# Ranking changes in an antibody against a bacterial pectin degradation protein

This antibody Fv covers a mostly loop-built surface of a bacterial pectin degradation protein. A histidine-rich loop runs through the site, flanked by prolines, acidic side chains and a short stretch of helix.

Target sequence: MFVLDSQIASEELDNGVVRKIKGYIDDLMLVELTWKAGQEGVLHHHPHRQCDYVVKGRFEVTLGGEKRALGPGDCFYVKADVPHGVKALEDGGVLLDIFTPMREDFIK

Starting antibody: VH: QLQLQESGPGLVKPSETLTLTCTVSGGSVKSGRYYWVWIRQPPGKGLEWIGHIFYAGSTYYNPSLKSRVTVSVDTSKNQFSLKLNSVAATDTALYYCARDAFSDDGSIIDIWGQGTLVTVSS VL: QSALTQPASVSGSPGQSITISCTGTSSDVVYLNYVSWYQQHPGKAPELMIYKASKRPSGVSDRFSGSKSGNTASLTISGLQAEDEADYYCSSDTSSATLVFGGGTKLTVL

The predicted pose of the binder on its target:
């Protein structure tokens, strides 16, 4: 299955972050998030395991009670229900989120 | 339309194990969209979250109860269950099962069972 | 004490507006954006009235609104009616991936 970026609708979330669901199958989902400086993914948790990859910009990541600044090429991994949050430090930041299983809560 | 129905004993002796079951109808407990939740309310008092389960087995519990509580799911019966060990009089409460339509912005408990009263008495 | 503090009771007359507060009192309550509000009539299960601090589920009257400011979330009921007499609970997720409820507020309609 191919997913072309030009065919993907963006959604602006309540915190101002722009989300693109890049595609999914039952056990795997790829999401792209685009951020402005100061926007926050507030501390939250979910049962889905998660891997994040920083494509562009810098992010302050809170994970399991630790904080760390990440830049392009850096990753973090979230086990089921571990609290995590993100704050964008620069305009135009881009994160890729990979979930397993897929985030059914994102699908309408 | 999804409905939740609690079942189990109304009376349990101190030091014994309380087991409650919630039957899900009009939907599936095997869902990637929801947590399945237990909440209790002592008579005349407020609500206390006990814990939840995701159908694949991930659980999380109230720290004050964690050493005594187990929540489980049985997808073949479309049920989830609460086990509370070593009960005492302070465990007397109305017990609710519920559905949490969770989001990245927190818990959303959108469907509740009717509740079942459990009395702990010697 | 609960990590979320609510007044024990509030009262109002039919047609008035009332507000119930929910204040975070612990470092475990990180963001009030997670606040939900539940209405419970005597002998009945709680019912979701507000989620994500300010959103209403389908079927809930627009007389109910939610807001937040600083460390306090608020539920406002406008055009108060006799059937609004109930107990009201706020809830929030904690930084430890748990859920807490406020102690509850009894609303009396005079």
């Amino acid at each position: 299955m191919f997913v072309l970026d030009s065919q993907i609708a963006s959604e602006e979330l309540d915190n101002g972050v722009v989300r693109k669901i890049k595609g999914y199958i039952d056990d795997l989902m790829l999401v792209e998030l685009t951020w402005k400086a100061g926007q926050e993914g507030v501390l939250h948790h979910h049962p889905h395991r998660q891997c994040d990859y920083v494509v562009k910009g810098r992010f302050e990541v809170t994970l399991g009670g630790e904080k760390r600044a990440l830049g392009p090429g850096d990753c973090f991994y979230v086990k089921a229900d571990v609290p995590h949050g993100v704050k964008a430090l620069e305009d135009g930041g881009v994160l890729l989120d990979i979930f397993t299983p897929m985030r059914e809560d994102f699908i309408k | 339309q999804l409905q939740l129905q609690e079942s189990g004993p109304g009376l349990v002796k101190p030091s014994e194990t309380l087991t409650l079951t919630c039957t899900v109808s009009g939907g599936s407990v095997k869902s990637g969209r929801y947590y399945w939740v237990w909440i209790r309310q002592p008579p005349g008092k407020g609500l206390e979250w006990i814990g939840h389960i995701f159908y694949a087995g991930s659980t999380y519990y109230n720290p004050s109860l964690k050493s005594r509580v187990t929540v489980s799911v049985d997808t073949s019966k479309n049920q989830f269950s609460l086990k509370l060990n070593s009960v005492a009089a302070t465990d007397t409460a109305l017990y609710y099962c519920a559905r949490d339509a969770f989001s990245d912005d927190g818990s959303i408990i959108d469907i509740w069972g009717q509740g079942t009263l459990v009395t702990v008495s010697s | 004490q609960s990590a979320l503090t609510q007044p024990a009771s509030v009262s109002g007359s039919p047609g008035q507006s009332i507000t119930i507060s929910c204040t975070g009192t612990s470092s475990d309550v990180v963001y009030l954006n997670y606040v939900s509000w539940y209405q419970q009539h005597p002998g009945k299960a709680p019912e979701l009235m507000i989620y994500k601090a300010s959103k209403r589920p389908s079927g809930v009257s627009d007389r109910f609104s939610g807001s937040k400011s600083g460390n306090t979330a608020s539920l406002t009921i406008s055009g108060l009616q006799a059937e609004d007499e109930a107990d009201y609970y706020c809830s929030s997720d904690t930084s430890s991936a748990t859920l807490v409820f406020g102690g509850g507020t009894k609303l009396t309609v005079l």

Numbering is sequential along each chain and follows no antibody scheme. All structures and outcomes here come from computation, with nothing measured by experiment.

At the start, both antibody chains meet the target's V42–H48 loop. The heavy chain also reaches target D81 and R103–D105, while the light chain rests against P83. Each variant is compared with its parent, the best design up to that point.

## The helix edge and the light-chain loops

The first variant pairs heavy-chain G32R in CDR-H1 with light-chain S96F in CDR-L3, and predicted binding is about the same. Arginine trades glycine's backbone hydrogen bond to target E104 for a salt bridge with D26 and packing against P101 and E104. Phenylalanine loses serine's marginal contact with target P83. The added contacts bring no net benefit, so the parent stays.

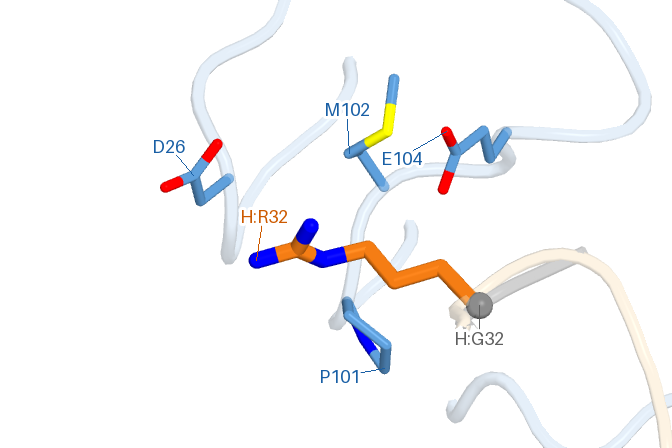
Heavy-chain G32R near target D26, P101 and E104, with the old side chain gray, the new one orange and target residues blue. Each close-up shows one of several predicted models, with close polar atoms joined by dashes; a bond that most other predictions lack is treated as absent in the text.

Heavy-chain R33Y and F102M, together with light-chain V30L and S96G, give a far poorer predicted binder. In the parent, R33 lies against target E104 and D105, and F102 against P47 and H48, while the light-chain positions contribute little contact. Disturbed heavy-chain packing is a plausible cause, but the variant cannot be placed reliably on the target.

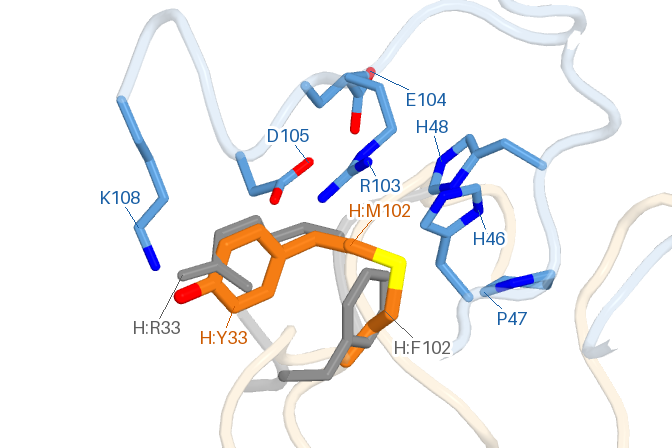
Heavy-chain F102M and R33Y with target P47, H48, E104 and D105.

Heavy-chain G32K alone is level with the parent by the score. Lysine keeps the backbone hydrogen bond to target E104, pairs with D26 and lies along P101 and M102. The cost of ordering and desolvating a long charged side chain may cancel those gains, and glycine stays.

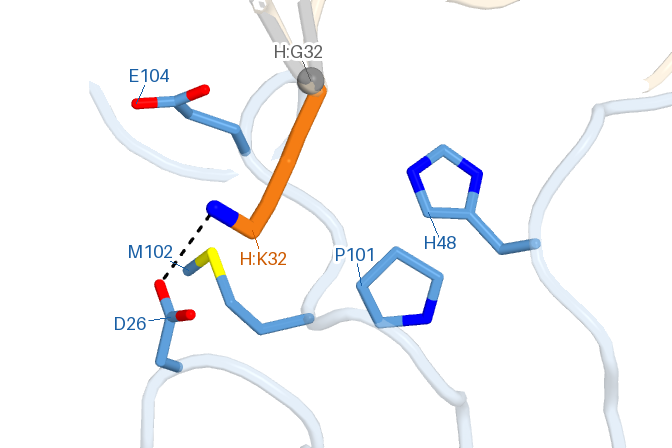
Heavy-chain G32K beside target D26, P101, M102 and E104.

With heavy-chain S31R and light-chain A97R, the antibody underperforms in silico. S31 only grazes target E104, whereas the methyl group of A97 sits against H45 and P83. Arginine may be too large for that spot, though no dependable model of the complex is available to show it.

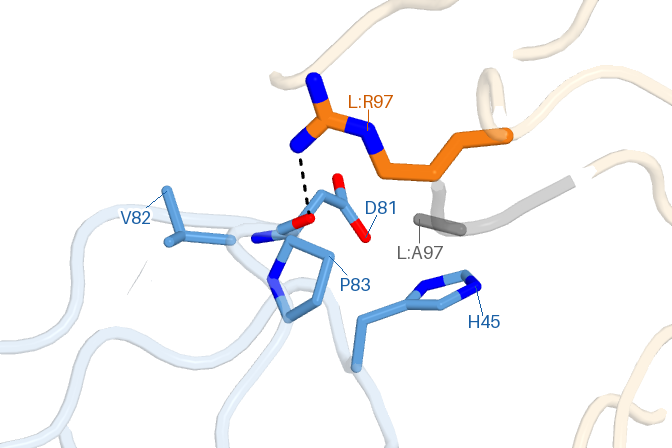
Light-chain A97R near target H45, D81 and P83.

Light-chain Y34F and D93Y leave predicted binding essentially unchanged and are not kept. Phenylalanine in CDR-L1 still meets target V42 but lacks the hydroxyl that bonds to the L43 and H44 backbone. In CDR-L3, tyrosine replaces a hydrogen bond to target H45 with packing. Heavy-chain R33 meanwhile gains hydrogen bonds to the target backbone at E104 and I107, which may offset the losses.

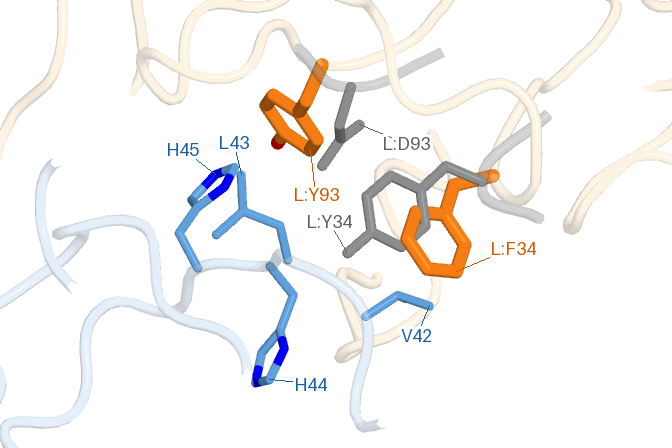
Light-chain Y34F and D93Y along target V42, L43, H44 and H45.

## CDR-H3 and its neighbors around the histidine-rich loop

A variant carrying heavy-chain G32N and D104H plus light-chain Y31W and A97Y is expected to be a much weaker binder. It yields no trustworthy pose. Histidine removes the negative charge through which heavy-chain D104 pairs with target R103, and the light-chain changes add bulk against target V42, L43, H45 and P83. Either could matter, as could replacing the flexible glycine beside target E104.

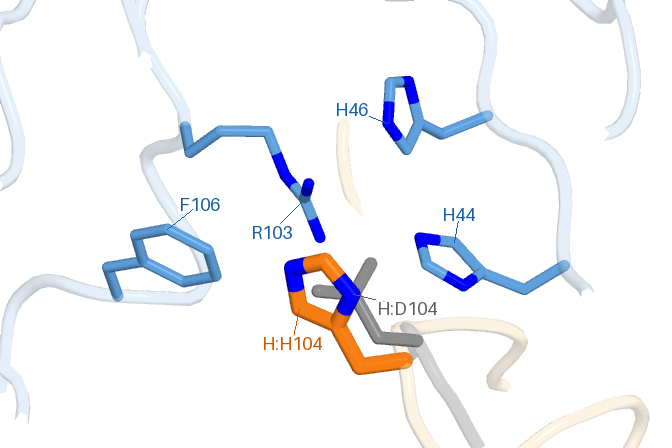
Heavy-chain D104H among target H44, H46, R103 and F106.

The combination of heavy-chain Y60F, F102Y and D105Y with light-chain A53V outperforms the parent in silico and replaces it. Heavy-chain D105 sits close to another acid, target D14, and tyrosine turns that repulsion into a hydrogen bond. The rings at 60 and 102 keep their respective packing against target D81 and P47/H48, and V53 has no stable contact.

Elsewhere, heavy-chain H52 takes over from S58 in bonding to target D81, and heavy-chain R33 leaves target D105 while bonding to the E104 and I107 backbone. Charge relief is an appealing explanation, but no change is isolated here.

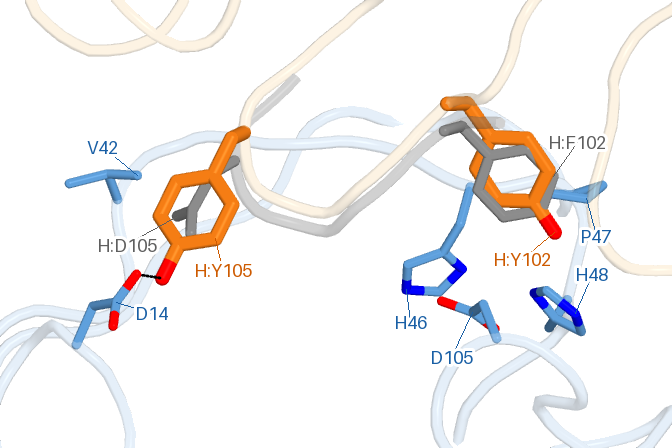
Heavy-chain F102Y and D105Y with target D14, V42, P47 and H48.

Heavy-chain S31T and D104T with light-chain D93G and S96K make predicted binding far weaker. Positions 31 and 96 are peripheral, but the aspartates have definite partners: D104 forms a salt bridge with target R103, and D93 a hydrogen bond with target H45. Removing both carboxylates may be why no convincing complex emerges.

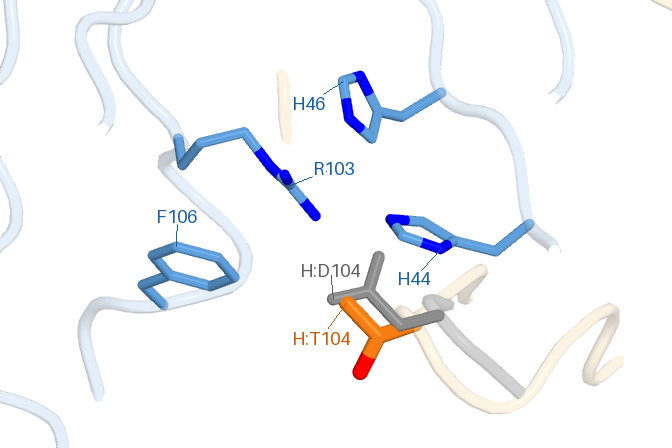
Heavy-chain D104T beside target H44, H46 and R103.

Changing heavy-chain R33K, Y35Q and Y105T along with light-chain S96N gives a variant that is inferior by the score. Lysine keeps the bond to the target's I107 backbone but loses the one to E104. Glutamine stays against target P47 but lets go of D81, and threonine does not reach D14. N96, like serine, only skims target P83. The loss could be spread over several of these sites.

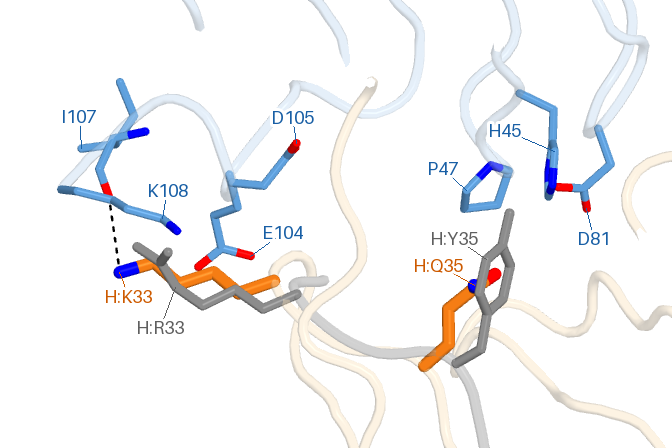
Heavy-chain R33K and Y35Q with target P47, D81, E104 and I107.

## CDR-L3 and CDR-H3 against the prolines

Light-chain S95V and A97T together produce a poorer predicted binder. Valine makes fuller contact with target L43 than serine does, and threonine retains alanine's contacts with H45 and P83. Heavy-chain F60 comes away from target D81, but the local contacts do not explain the decline.

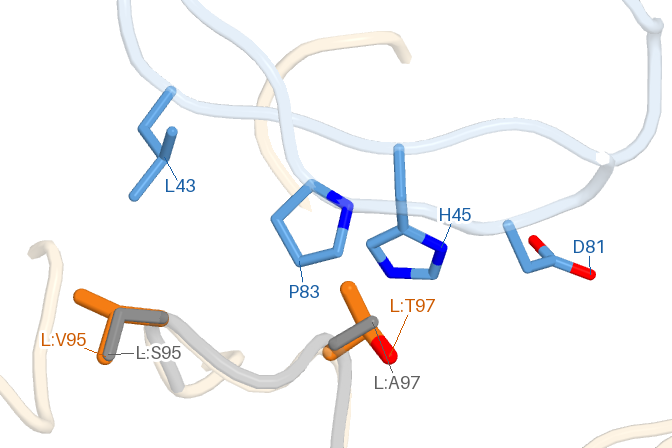
Light-chain A97T and S95V near target L43, H45 and P83.

Reversing an earlier change with heavy-chain Y102F makes no appreciable difference in silico. Either ring lies against target P47 and H48, which suggests that the aromatic face does the work and the hydroxyl is dispensable. The parent keeps its tyrosine.

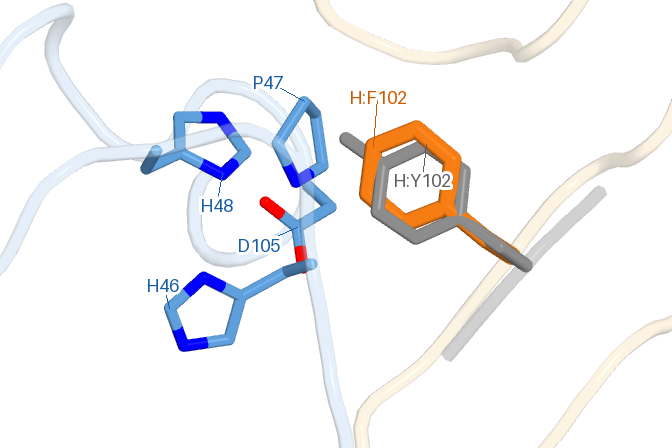
Heavy-chain Y102F next to target H46, P47 and H48.

Light-chain A97D, on its own, is far inferior by the score. The variant has no reliable pose, but the parent suggests a reason. A carboxylate in place of the methyl against target H45 and P83 would probably have to shed water, and it would also lie near the like-charged target D81.

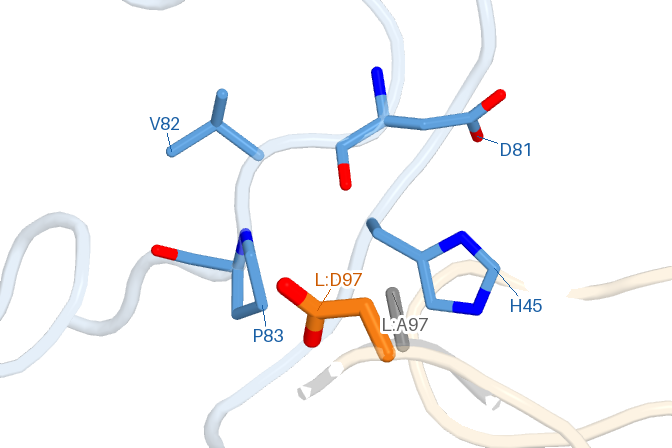
Light-chain A97D laid onto the parent's pose, with target H45, D81, V82 and P83.

## CDR-H1 and CDR-H2 around target P47

Heavy-chain A56T and Y102F together give stronger predicted binding, and both are carried forward. The ring at 102 keeps its contacts with target P47 and H48. In CDR-H2, threonine just reaches target P101, where alanine makes no lasting contact. Because Y102F alone is neutral, A56T is the likely contributor, although so light a touch hardly explains the gain. An effect on loop shape is possible.

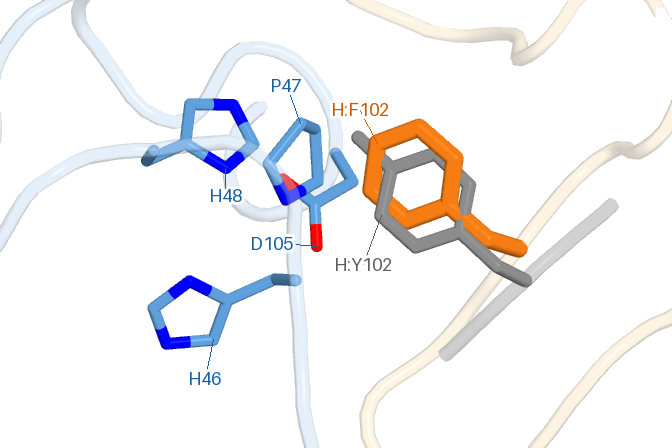
Heavy-chain Y102F with target P47, H48 and D105.

The single change heavy-chain Y35K yields a better predicted binder, which becomes the parent. Tyrosine packs against target P47 and D81 and hydrogen-bonds to the latter. Lysine preserves the P47 contact and forms a salt bridge with D81, so its hydrocarbon stem and charged tip appear well matched to a proline beside an acid.

Other contacts adjust too. Heavy-chain Y55 meets target P101, heavy-chain Y105 meets target V42, and heavy-chain D104 bonds backbone to backbone with target H45. Light-chain K52 loses a salt bridge with target D14.

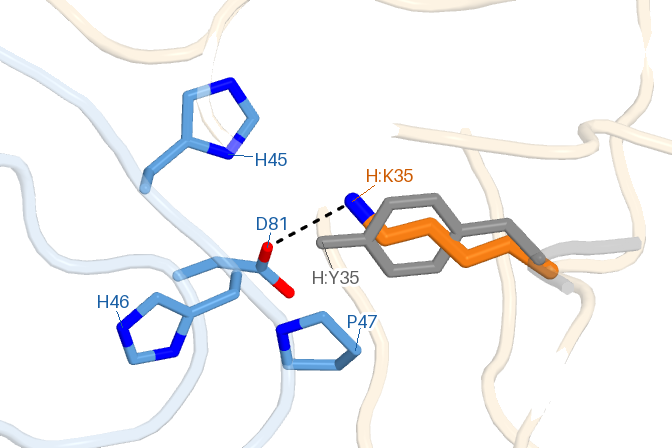
Heavy-chain Y35K beside target H45, P47 and D81.

A variant with heavy-chain R33K, K35Y and F54Y plus light-chain D93V underperforms in silico. Position 35 loses its salt bridge with target D81, position 33 its bond to the E104 backbone, and position 93 its bond to H45. Y54 gains a hydrogen bond to target H48, but the pose shifts and heavy-chain residues 54–56 leave target P101. The new contacts apparently do not make up for these losses.

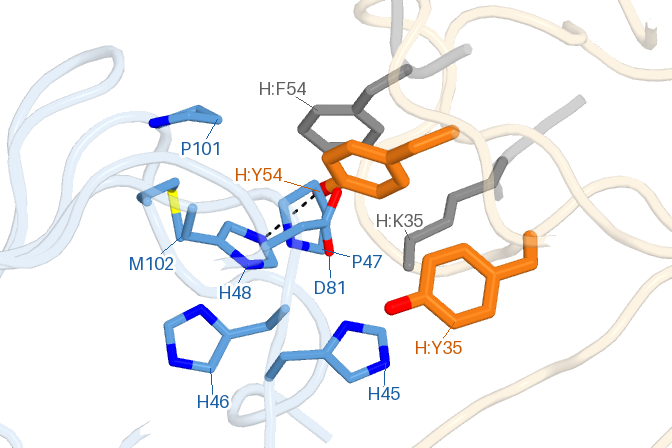
Heavy-chain F54Y and K35Y among target P47, H48, D81 and P101.

## Both flanks of the histidine-rich loop

With light-chain S96Y and A97Y, the antibody is expected to be a much weaker binder. Y96 loses serine's faint contact with target P83, while Y97 extends alanine's H45 and P83 contacts to L43 and H44. Touching more residues need not mean fitting better: the ring may crowd the target loop, though the contacts alone do not establish that.

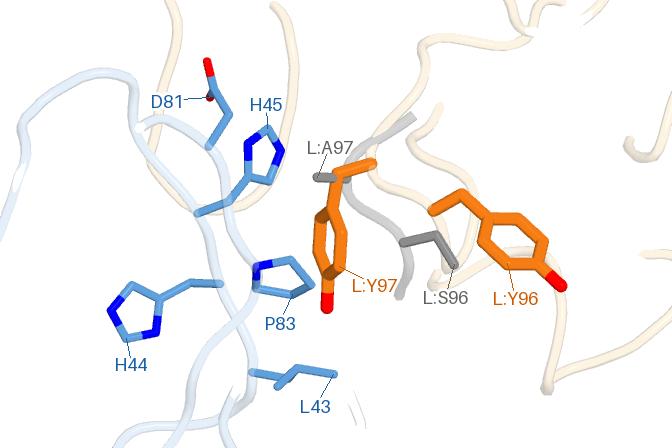
Light-chain A97Y and S96Y near target L43, H44, H45 and P83.

Heavy-chain F54Y, Y55S, F102Y and D104G in combination fall far below the parent by the score, with no credible bound arrangement. Serine removes a ring that rests on target P101, glycine removes the partner of target R103, and F54Y adds a hydroxyl near target P47 and H48. The exchange at 102 is neutral in an earlier parent, so suspicion falls on the other changes.

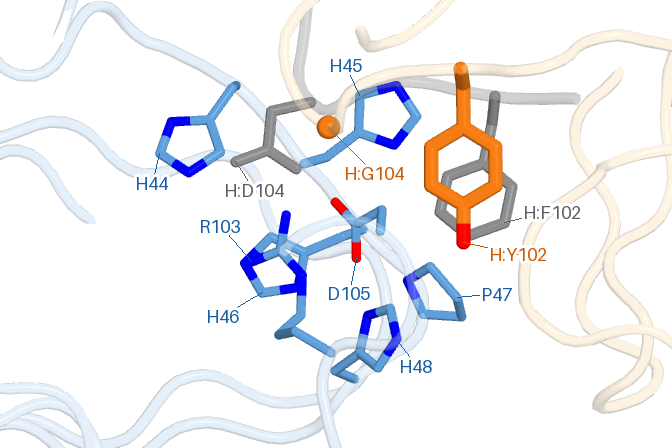
Heavy-chain D104G and F102Y with target H44, P47, H48 and R103.

## What this surface wants from a binder

The best design overall carries heavy-chain Y35K, A56T, Y60F and D105Y with light-chain A53V. It is a far better predicted binder than the start, and its interface is modelled with moderate confidence.

Its sequence: VH: QLQLQESGPGLVKPSETLTLTCTVSGGSVKSGRYKWVWIRQPPGKGLEWIGHIFYTGSTFYNPSLKSRVTVSVDTSKNQFSLKLNSVAATDTALYYCARDAFSDYGSIIDIWGQGTLVTVSS VL: QSALTQPASVSGSPGQSITISCTGTSSDVVYLNYVSWYQQHPGKAPELMIYKVSKRPSGVSDRFSGSKSGNTASLTISGLQAEDEADYYCSSDTSSATLVFGGGTKLTVL

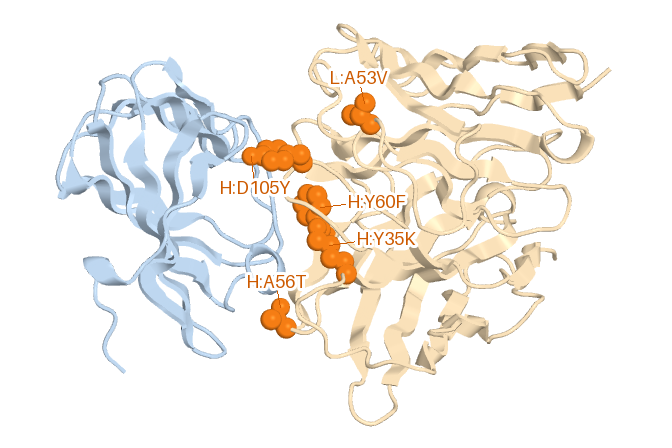
The whole final complex, with the target pale blue, the antibody pale orange and side chains that differ from the start as orange spheres.

The predictions favor complementary charges around the histidine-rich loop. Lysine at heavy-chain 35, facing target D81, has the clearest support. Aspartate at heavy-chain 104 pairs with target R103, and every variant replacing it ranks far lower, though always with other changes present. Heavy-chain 105 appears better suited to tyrosine, which ends up against target V42 and H44, than to an acid near D14. Arginine at heavy-chain 33 bonds to the target backbone at E104 and I107.

For packing, the predictions favor phenylalanine or tyrosine at heavy-chain 102 over target P47 and H48, with heavy-chain F54, Y55 and T56 around target P101. Light-chain 97 is best left as alanine against target H45 and P83: aspartate alone is strongly disfavored, and variants containing threonine, arginine or tyrosine there all rank lower. Long basic side chains at heavy-chain 32 add contacts without predicted benefit. The main things to avoid are charge or bulk at light-chain 97 and the loss of the partners for target D81 and R103.